A nanobody for the octopus 2-aminoethanethiol dioxygenase-like protein

The starting design is a 113-residue nanobody: DVQLQASGGGSVQAGGSLRLSCVASQNILPFSLVGWYRQVPGSQRERVALIRFLRTKYAGSVEGRFTISRDNAKNSIYLQMNNLKPEDSAVYYCRAGGYLGYWGQGTQVTVSS

Its target is the 2-aminoethanethiol dioxygenase-like protein of Octopus vulgaris: MSLLQLIGKAAYKCILSSNKKSDFQELKNLFSRVQKSDLNFTACSDYDLDKYRQIFLQIFEDTKIMAFIVILAENARIPLHDHHQMNGFVKIIEGCAKVETFTPVKEGRSPSEIICRRELEGEITSETKSCLTLSPNFGNIHQLSAINGPCAFFDILFPPYESDCLADIWKDIRERIKYRGKIFWGKANIGNFGFEWIDG

In silico complex, binder last:
Amino acid sequence: MSLLQLIGKAAYKCILSSNKKSDFQELKNLFSRVQKSDLNFTACSDYDLDKYRQIFLQIFEDTKIMAFIVILAENARIPLHDHHQMNGFVKIIEGCAKVETFTPVKEGRSPSEIICRRELEGEITSETKSCLTLSPNFGNIHQLSAINGPCAFFDILFPPYESDCLADIWKDIRERIKYRGKIFWGKANIGNFGFEWIDG
Amino acid sequence: DVQLQASGGGSVQAGGSLRLSCVASQNILPFSLVGWYRQVPGSQRERVALIRFLRTKYAGSVEGRFTISRDNAKNSIYLQMNNLKPEDSAVYYCRAGGYLGYWGQGTQVTVSS
């Protein structure tokens, strides 16, 4: 069974066990071992990063799980965003990323602001042995940028339990979800913007 | 700094169809919670449809008539609105995110009897 097959199986195990801590840790250990060769990924230089600053390569998607590779040109950024009610795992497979992750803790001075605890601010490389994780209650808001050259990372997202995750989200989203977050400190790279989606 | 641009609104007679589009300036739509909302003047903004990955959810009043979809290659989401009714008249907004909401500017849909 390939490492990717083991990862997929472990992700479903987390869903079926409603995110049991030992299952989450098992997946983290497996995901941390991913390398370029496991993904048939050769190099960032195989892609036209002068024309397309961000490239997304879809590997797998069903009703629960999405897995993909992101390739960022040097200084390109995935802007601040969240994965509301999801688990996520990110492994840098080439290059270096500057990463910030945050956990929301309370509303700010207005409905458009949110106060967060910063969980991580640092640089992560393809030489880093562990992967980044996020969950509904930890590190769910983040941004990444490629530094010191282009960067590629492998990402998997899935809900923490089997039931209809959208139905629960539908009930939680109310009139007070109209906010834009105030914790964004950097300016977006407004350079070339493009994408390519390839069935994996 | 993610910008969403909604378009495709207009005027139609009851029973007609419209297709709304929302294009993002950044590649976050495939892995984000994304949806369409609508608002009539003097009322609160209401949820119409949500999509994440291959899962969708609709307001009961539009289920079976509206279809949300995503085109990752175009960094876009759509709302196909069929069998439109006068009560569907509103400004329609797209939104991306959960805790951090990025909103489109809205597009007017007017359905006459």

The nanobody's CDR1 sets F31 among target F56, F68, H81 and H83. CDR2 reaches from target E61–M66 to the helix bearing target W170, and CDR3 follows the target's L80–H84 loop, hydrogen-bonding through its backbone to target D82.

Residues belong to the binder unless marked as the target's, and numbering is sequential rather than by an antibody scheme. Every structure and binding outcome here is computed, and none is measured. Each round mutates the parent sequence, the best design so far.

Round 1. Q: F53 in CDR2 rests against target E61, K64, I65, M66, M86 and L157. Would F to Y at position 53 be a predicted step backward?
A: Yes, predicted binding worsens, and F53 stays. Tyrosine keeps only target M66, M86 and L157. Its added hydroxyl probably fits poorly among these nonpolar side chains.

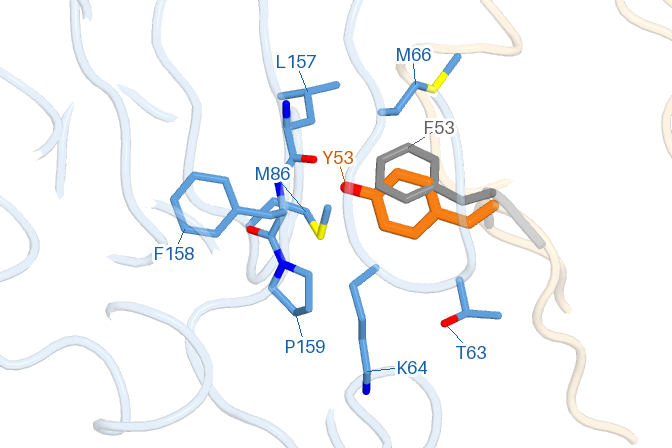
F to Y at position 53, with the old side chain gray, the new one orange, and target residues including M66, M86 and L157 blue. Each close-up shows one of several predicted models, with close polar atoms joined by dashes; the description keeps to bonds found in a majority of the models.

Round 2. Q: In CDR3, L100 contacts target L80, H81 and I141 and bonds through its backbone to target D82, while G101 grazes target Y179 and R180. Is it true that L to Q at position 100 and G to D at position 101 would leave predicted binding unaffected?
A: No, predicted binding drops sharply, and both are discarded. No reliable pose emerges, so contacts cannot show which mutation is responsible.

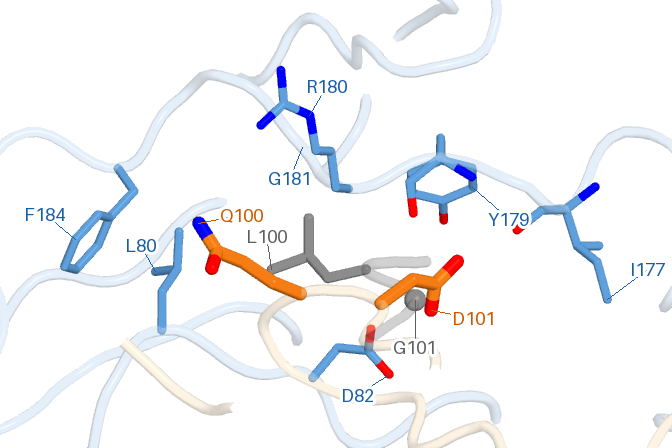
L to Q at position 100 and G to D at position 101, overlaid on the parent's pose near target L80, D82 and Y179.

Round 3. Q: G98 makes a backbone hydrogen bond to target D82, and G101 skims target Y179 and R180. Is predicted binding lost with G to L at position 98 and G to V at position 101?
A: Yes, it declines, and both glycines stay. L98 keeps the bond and reaches target H84 and I173, while V101 only brushes target G181. The loop may need glycine's backbone freedom at one or both positions.

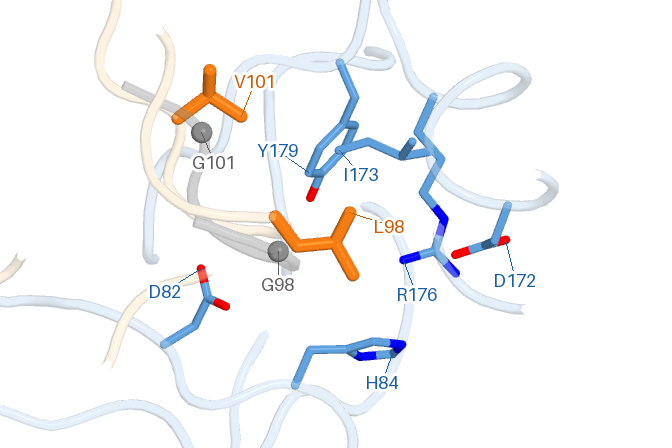
G to L at position 98 and G to V at position 101, with target D82, H84 and I173.

Round 4. Q: R52 hydrogen-bonds to the backbone of target H84 and touches target M86, while F53 fills the patch around target M66, M86 and L157. Would R to Q at position 52 and F to L at position 53 set predicted binding back?
A: No, this is a predicted step forward, and both enter the parent sequence. Q52 keeps arginine's contacts without its charge, and L53 nestles against target K64, I65, M66 and M86. Nearby, R55 loses its salt bridge to target D164 and bonds to the backbone of target T63. The smaller pair may fit more easily, though neither mutation can be credited alone.

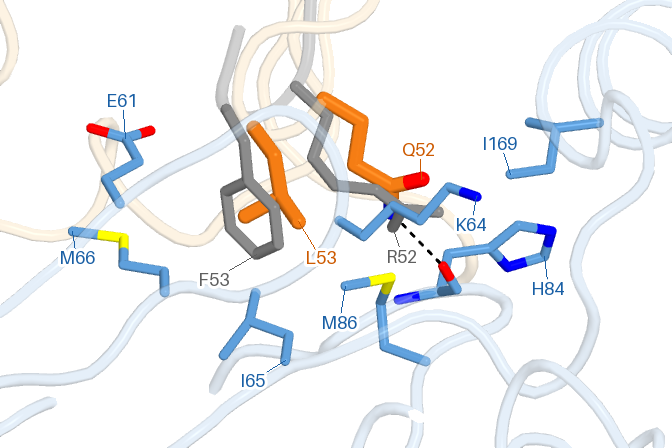
R to Q at position 52 and F to L at position 53, with target M66, H84 and M86.

Round 5. Q: G98 holds target D82 through its backbone. Is it true that G to N at position 98 would leave predicted binding unaffected?
A: No, predicted binding drops, and glycine stays. Asparagine keeps that bond and adds hydrogen bonds to target H84 and D172, while L33 loses target H84. The new bonds may not repay the cost of shedding water or constraining the loop.

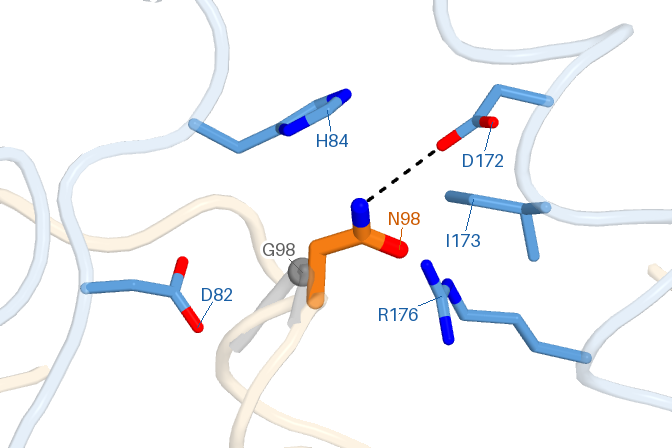
G to N at position 98, with target D82, H84 and D172.

Round 6. Q: I28 in CDR1 only brushes target I78, as Y58 in CDR2 does target W170. Is predicted binding lost with I to P at position 28 and Y to A at position 58?
A: No, it is roughly preserved, and the parent sequence stands. P28 meets target F56, while V2, Q26 and F31 lose contacts with target P79, Q54 and H81, respectively. Gains and losses may cancel, and neither original side chain seems essential.

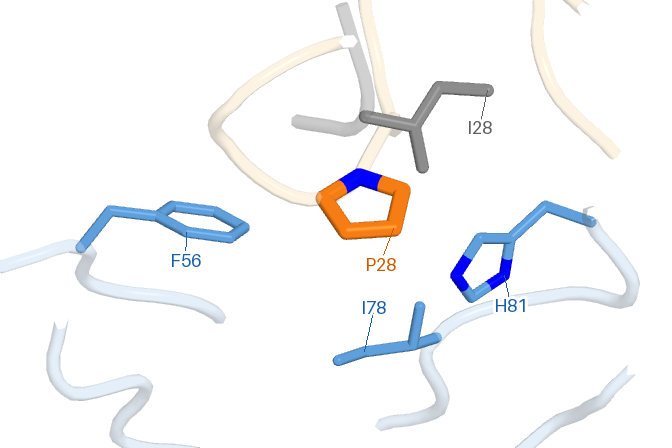
I to P at position 28, with target F56, I78 and H81.

Round 7. Q: F31 sits among target F56, F68, H81, H83 and L157, and K57 lies along target L166, A167 and W170. Would F to T at position 31 and K to S at position 57 be a predicted step backward?
A: Yes, predicted binding worsens greatly, and neither is kept. The variant has no dependable pose. Short polar side chains probably cannot replace the ring's packing or lysine's long carbon stem, but the two effects are not separated.

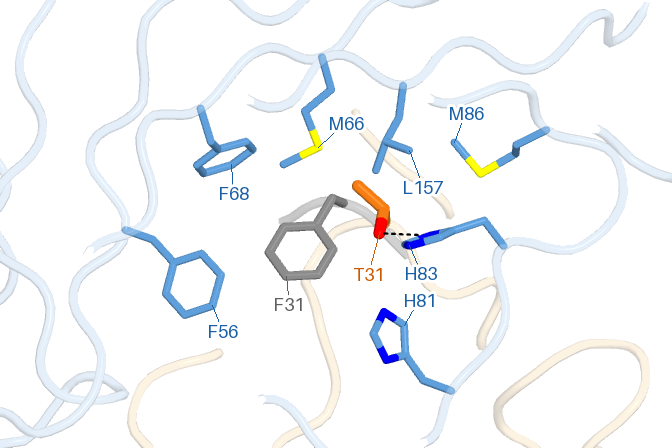
F to T at position 31, with target F56, F68, H81 and H83.

Round 8. Q: P30 in CDR1 makes only glancing contact with target M66. Is it true that P to Q at position 30 would leave predicted binding unaffected?
A: No, predicted binding falls steeply, and proline stays. The nanobody can no longer be placed with confidence. So slight a contact does not explain this; proline's rigid ring may shape the loop that presents F31.

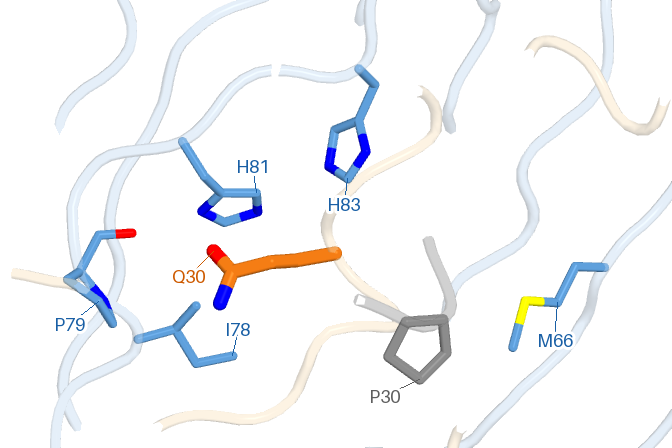
P to Q at position 30, overlaid on the parent's pose near target M66, H81 and H83.

Round 9. Q: L54 in CDR2 leans on target E61, D62 and T63. Is predicted binding lost with L to R at position 54?
A: No, it is essentially preserved, and the parent sequence is unchanged. Arginine touches target E61 and D62, forming a salt bridge with the former, while R55 loses its packing against target T63. A positive charge suits this acidic patch, but competition from water may limit the benefit.

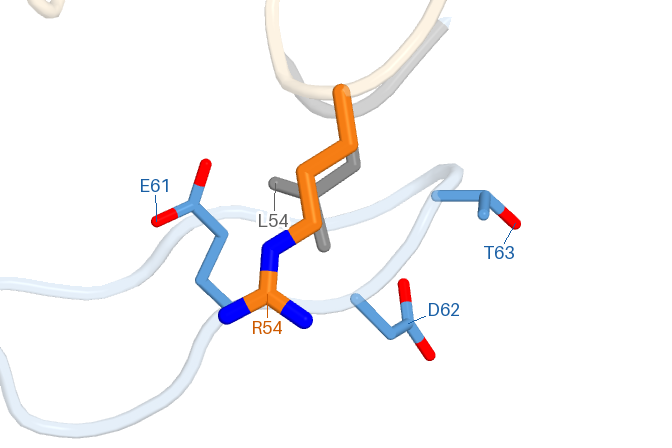
L to R at position 54, with target E61, D62 and T63.

Round 10. Q: L54 contacts target E61, D62 and T63, and G101 just reaches target G181. Would L to T at position 54 and G to M at position 101 set predicted binding back?
A: Yes, by a long way, and both are dropped. No trustworthy pose remains. Since position 54 tolerates arginine, bulk at 101 is a suspect, although the short, branched threonine could also contribute.

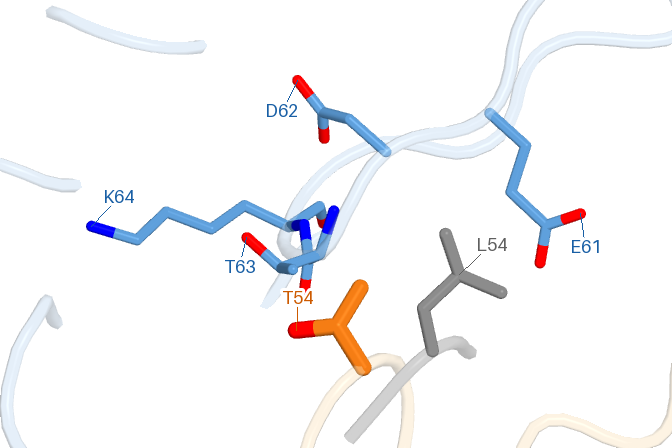
L to T at position 54, overlaid on the parent's pose near target E61, D62 and T63.

Round 11. Q: L100 rests on target L80, H81 and I141, with a backbone bond to target D82. Is it true that L to T at position 100 would leave predicted binding unaffected?
A: No, predicted binding rises, and T100 joins the parent sequence. Threonine gives up target I141, keeps the other contacts and adds hydrogen bonds to the side chain and backbone of target D82. R95 also gains a bond to the backbone of target R176. A hydroxyl close to the main chain seems well placed for the aspartate, a geometry the longer glutamine of round 2 may lack.

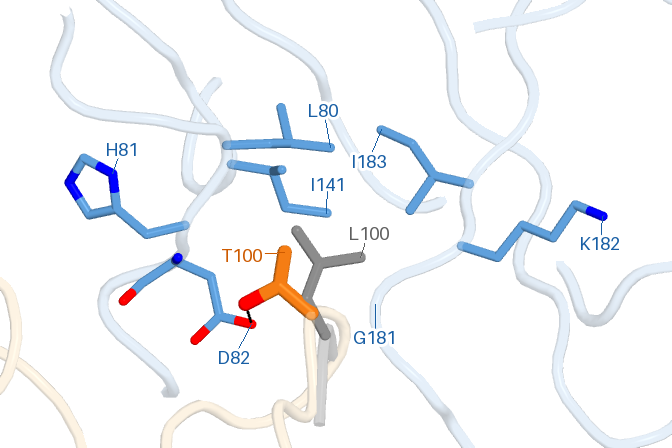
L to T at position 100, with target L80, H81, D82 and I141.

Round 12. Q: S32 in CDR1 grazes target D82, and Y102 in CDR3 lies against target L80, hydrogen-bonding to its backbone. Is predicted binding lost with S to G at position 32 and Y to N at position 102?
A: Yes, it declines severely, and neither is retained. The pose becomes uncertain. Asparagine may be too short to reach target L80, and glycine may loosen CDR1.

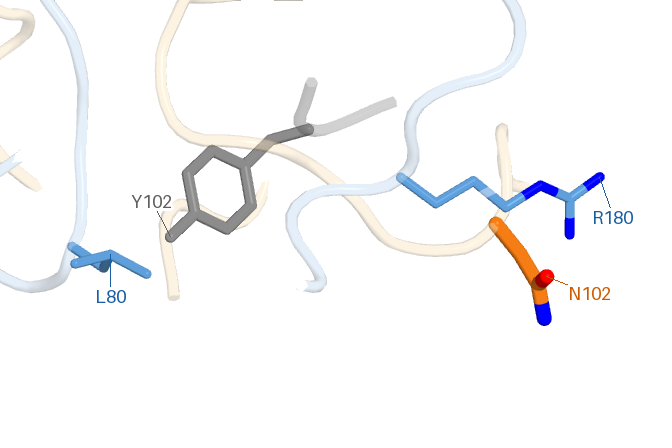
Y to N at position 102, overlaid on the parent's pose near target L80 and R180.

Round 13. Q: A59 in CDR2 sits against target W170, and G97 in CDR3 skims target D82 and I173. Would A to L at position 59 and G to N at position 97 be a predicted step backward?
A: Yes, a large one, and the parent sequence stands. Without a convincing pose the cause is unclear, but either larger side chain could crowd a close fit.

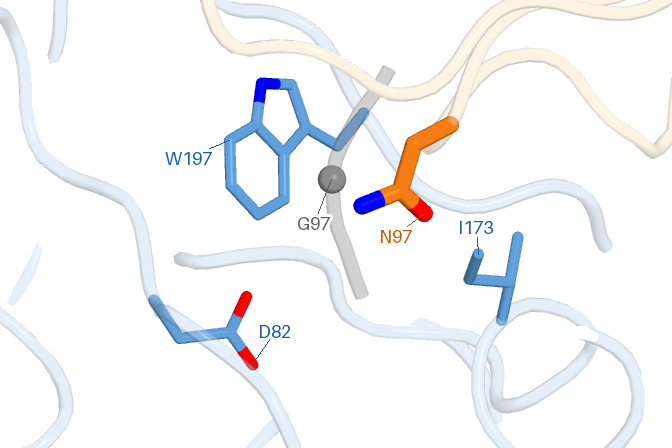
G to N at position 97, with target D82, I173 and W197.

Round 14. Q: R95 in CDR3 touches target I177 and bonds to the backbones of target R176 and Y179, while Y102 holds target L80. Is it true that R to L at position 95 and Y to W at position 102 would leave predicted binding unaffected?
A: No, predicted binding drops heavily, and both are rejected. L95 makes no lasting contact, and W102 rests on target H81 instead of bonding to target L80. Losing hydrogen bonds to the target's backbone at both positions is the likely cause, in unknown shares.

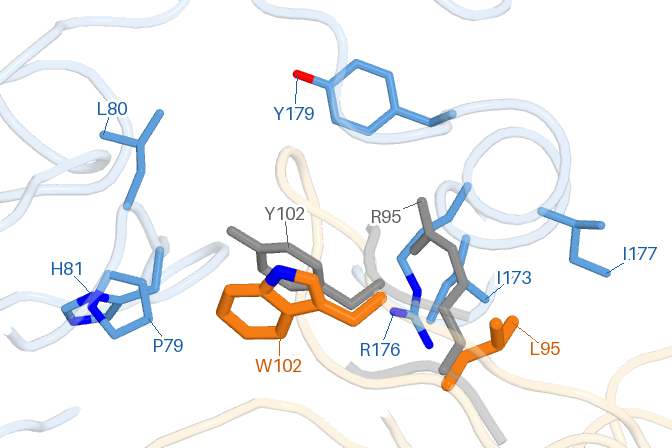
R to L at position 95 and Y to W at position 102, with target L80, H81, R176 and I177.

Round 15. Q: Y58 brushes target W170, and G101 now forms a backbone-to-backbone hydrogen bond with target G181. Is predicted binding lost with Y to F at position 58 and G to R at position 101?
A: Yes, it declines sharply, and neither carries forward. F58 still brushes target W170, but R101 loses the bond and only grazes target R174, I177 and Y179. The nanobody shifts, and Y37 leaves target I177. Given the tolerance of alanine at 58 in round 6, arginine is the likelier cause.

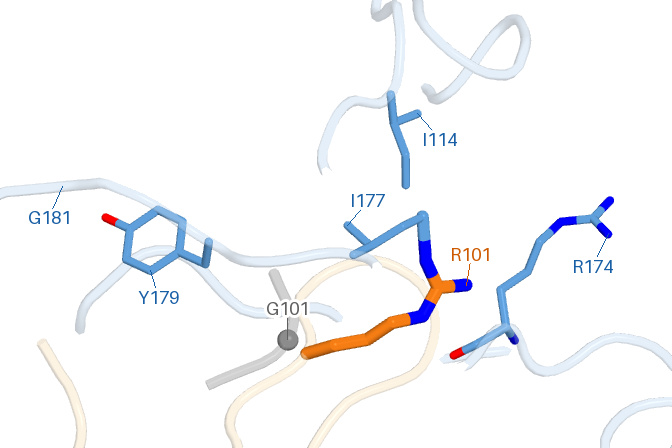
G to R at position 101, with target R174, I177, Y179 and G181.

Round 16. Q: Y102 both presses against target L80 and bonds to its backbone. Would Y to G at position 102 set predicted binding back?
A: Yes, predicted binding worsens greatly, and tyrosine stays. No reliable pose is found. This single mutation suggests that Y102 is an anchor, though glycine may also make CDR3 too mobile.

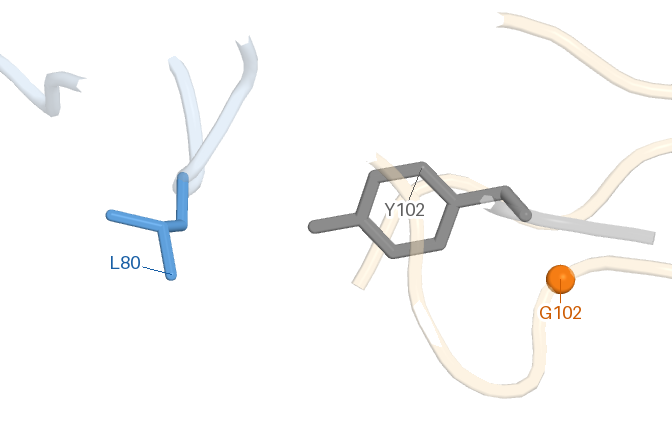
Y to G at position 102, with target L80.

Round 17. Q: G98 meets target D82 through a backbone hydrogen bond. Is it true that G to H at position 98 would leave predicted binding unaffected?
A: No, predicted binding drops, and glycine remains. Histidine keeps the bond, touches target H84 and hydrogen-bonds to target D172, but R95 loses its bond to target R176 and Y99 leaves target Y179. As with leucine and asparagine, extra contacts bring no predicted gain, perhaps because a side chain here strains the loop.

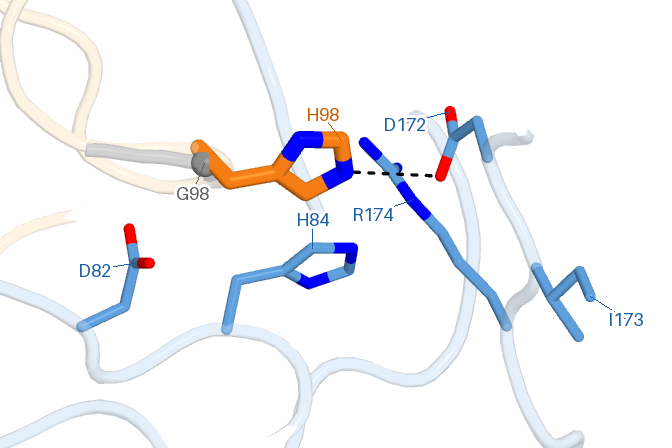
G to H at position 98, with target D82, H84 and D172.

The best design overall carries R to Q at position 52, F to L at position 53 and L to T at position 100: DVQLQASGGGSVQAGGSLRLSCVASQNILPFSLVGWYRQVPGSQRERVALIQLLRTKYAGSVEGRFTISRDNAKNSIYLQMNNLKPEDSAVYYCRAGGYTGYWGQGTQVTVSS

Its predicted binding is far better than the starting design's, and its interface is modelled with confidence.

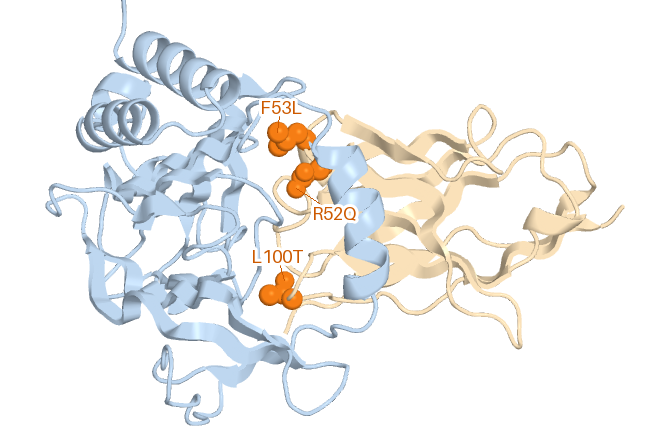
The whole final complex, with the target pale blue, the binder pale orange and the side chains that differ from the start as orange spheres.

Against this target, the predictions favor a CDR3 rich in well-placed hydrogen bonds: a small hydroxyl-bearing threonine at 100 for target D82, tyrosine at 102 for target L80, and probably arginine at 95 for the backbone of target R176 and Y179. In CDR1 they favor proline at 30 and probably an aromatic ring at 31 among the target's phenylalanines and histidines. In CDR2 they favor neutral Q52 paired with aliphatic L53 beside target M66 and M86. The long K57 and small A59 appear to suit target W170, though both are changed only alongside other mutations.

Positions 28, 54 and 58 show some latitude. The predictions argue against trimming the anchors or replacing glycine at 98, and, on evidence from paired mutations, at 97 and 101. At position 98 especially, leaving room appears to be worth more than adding contacts.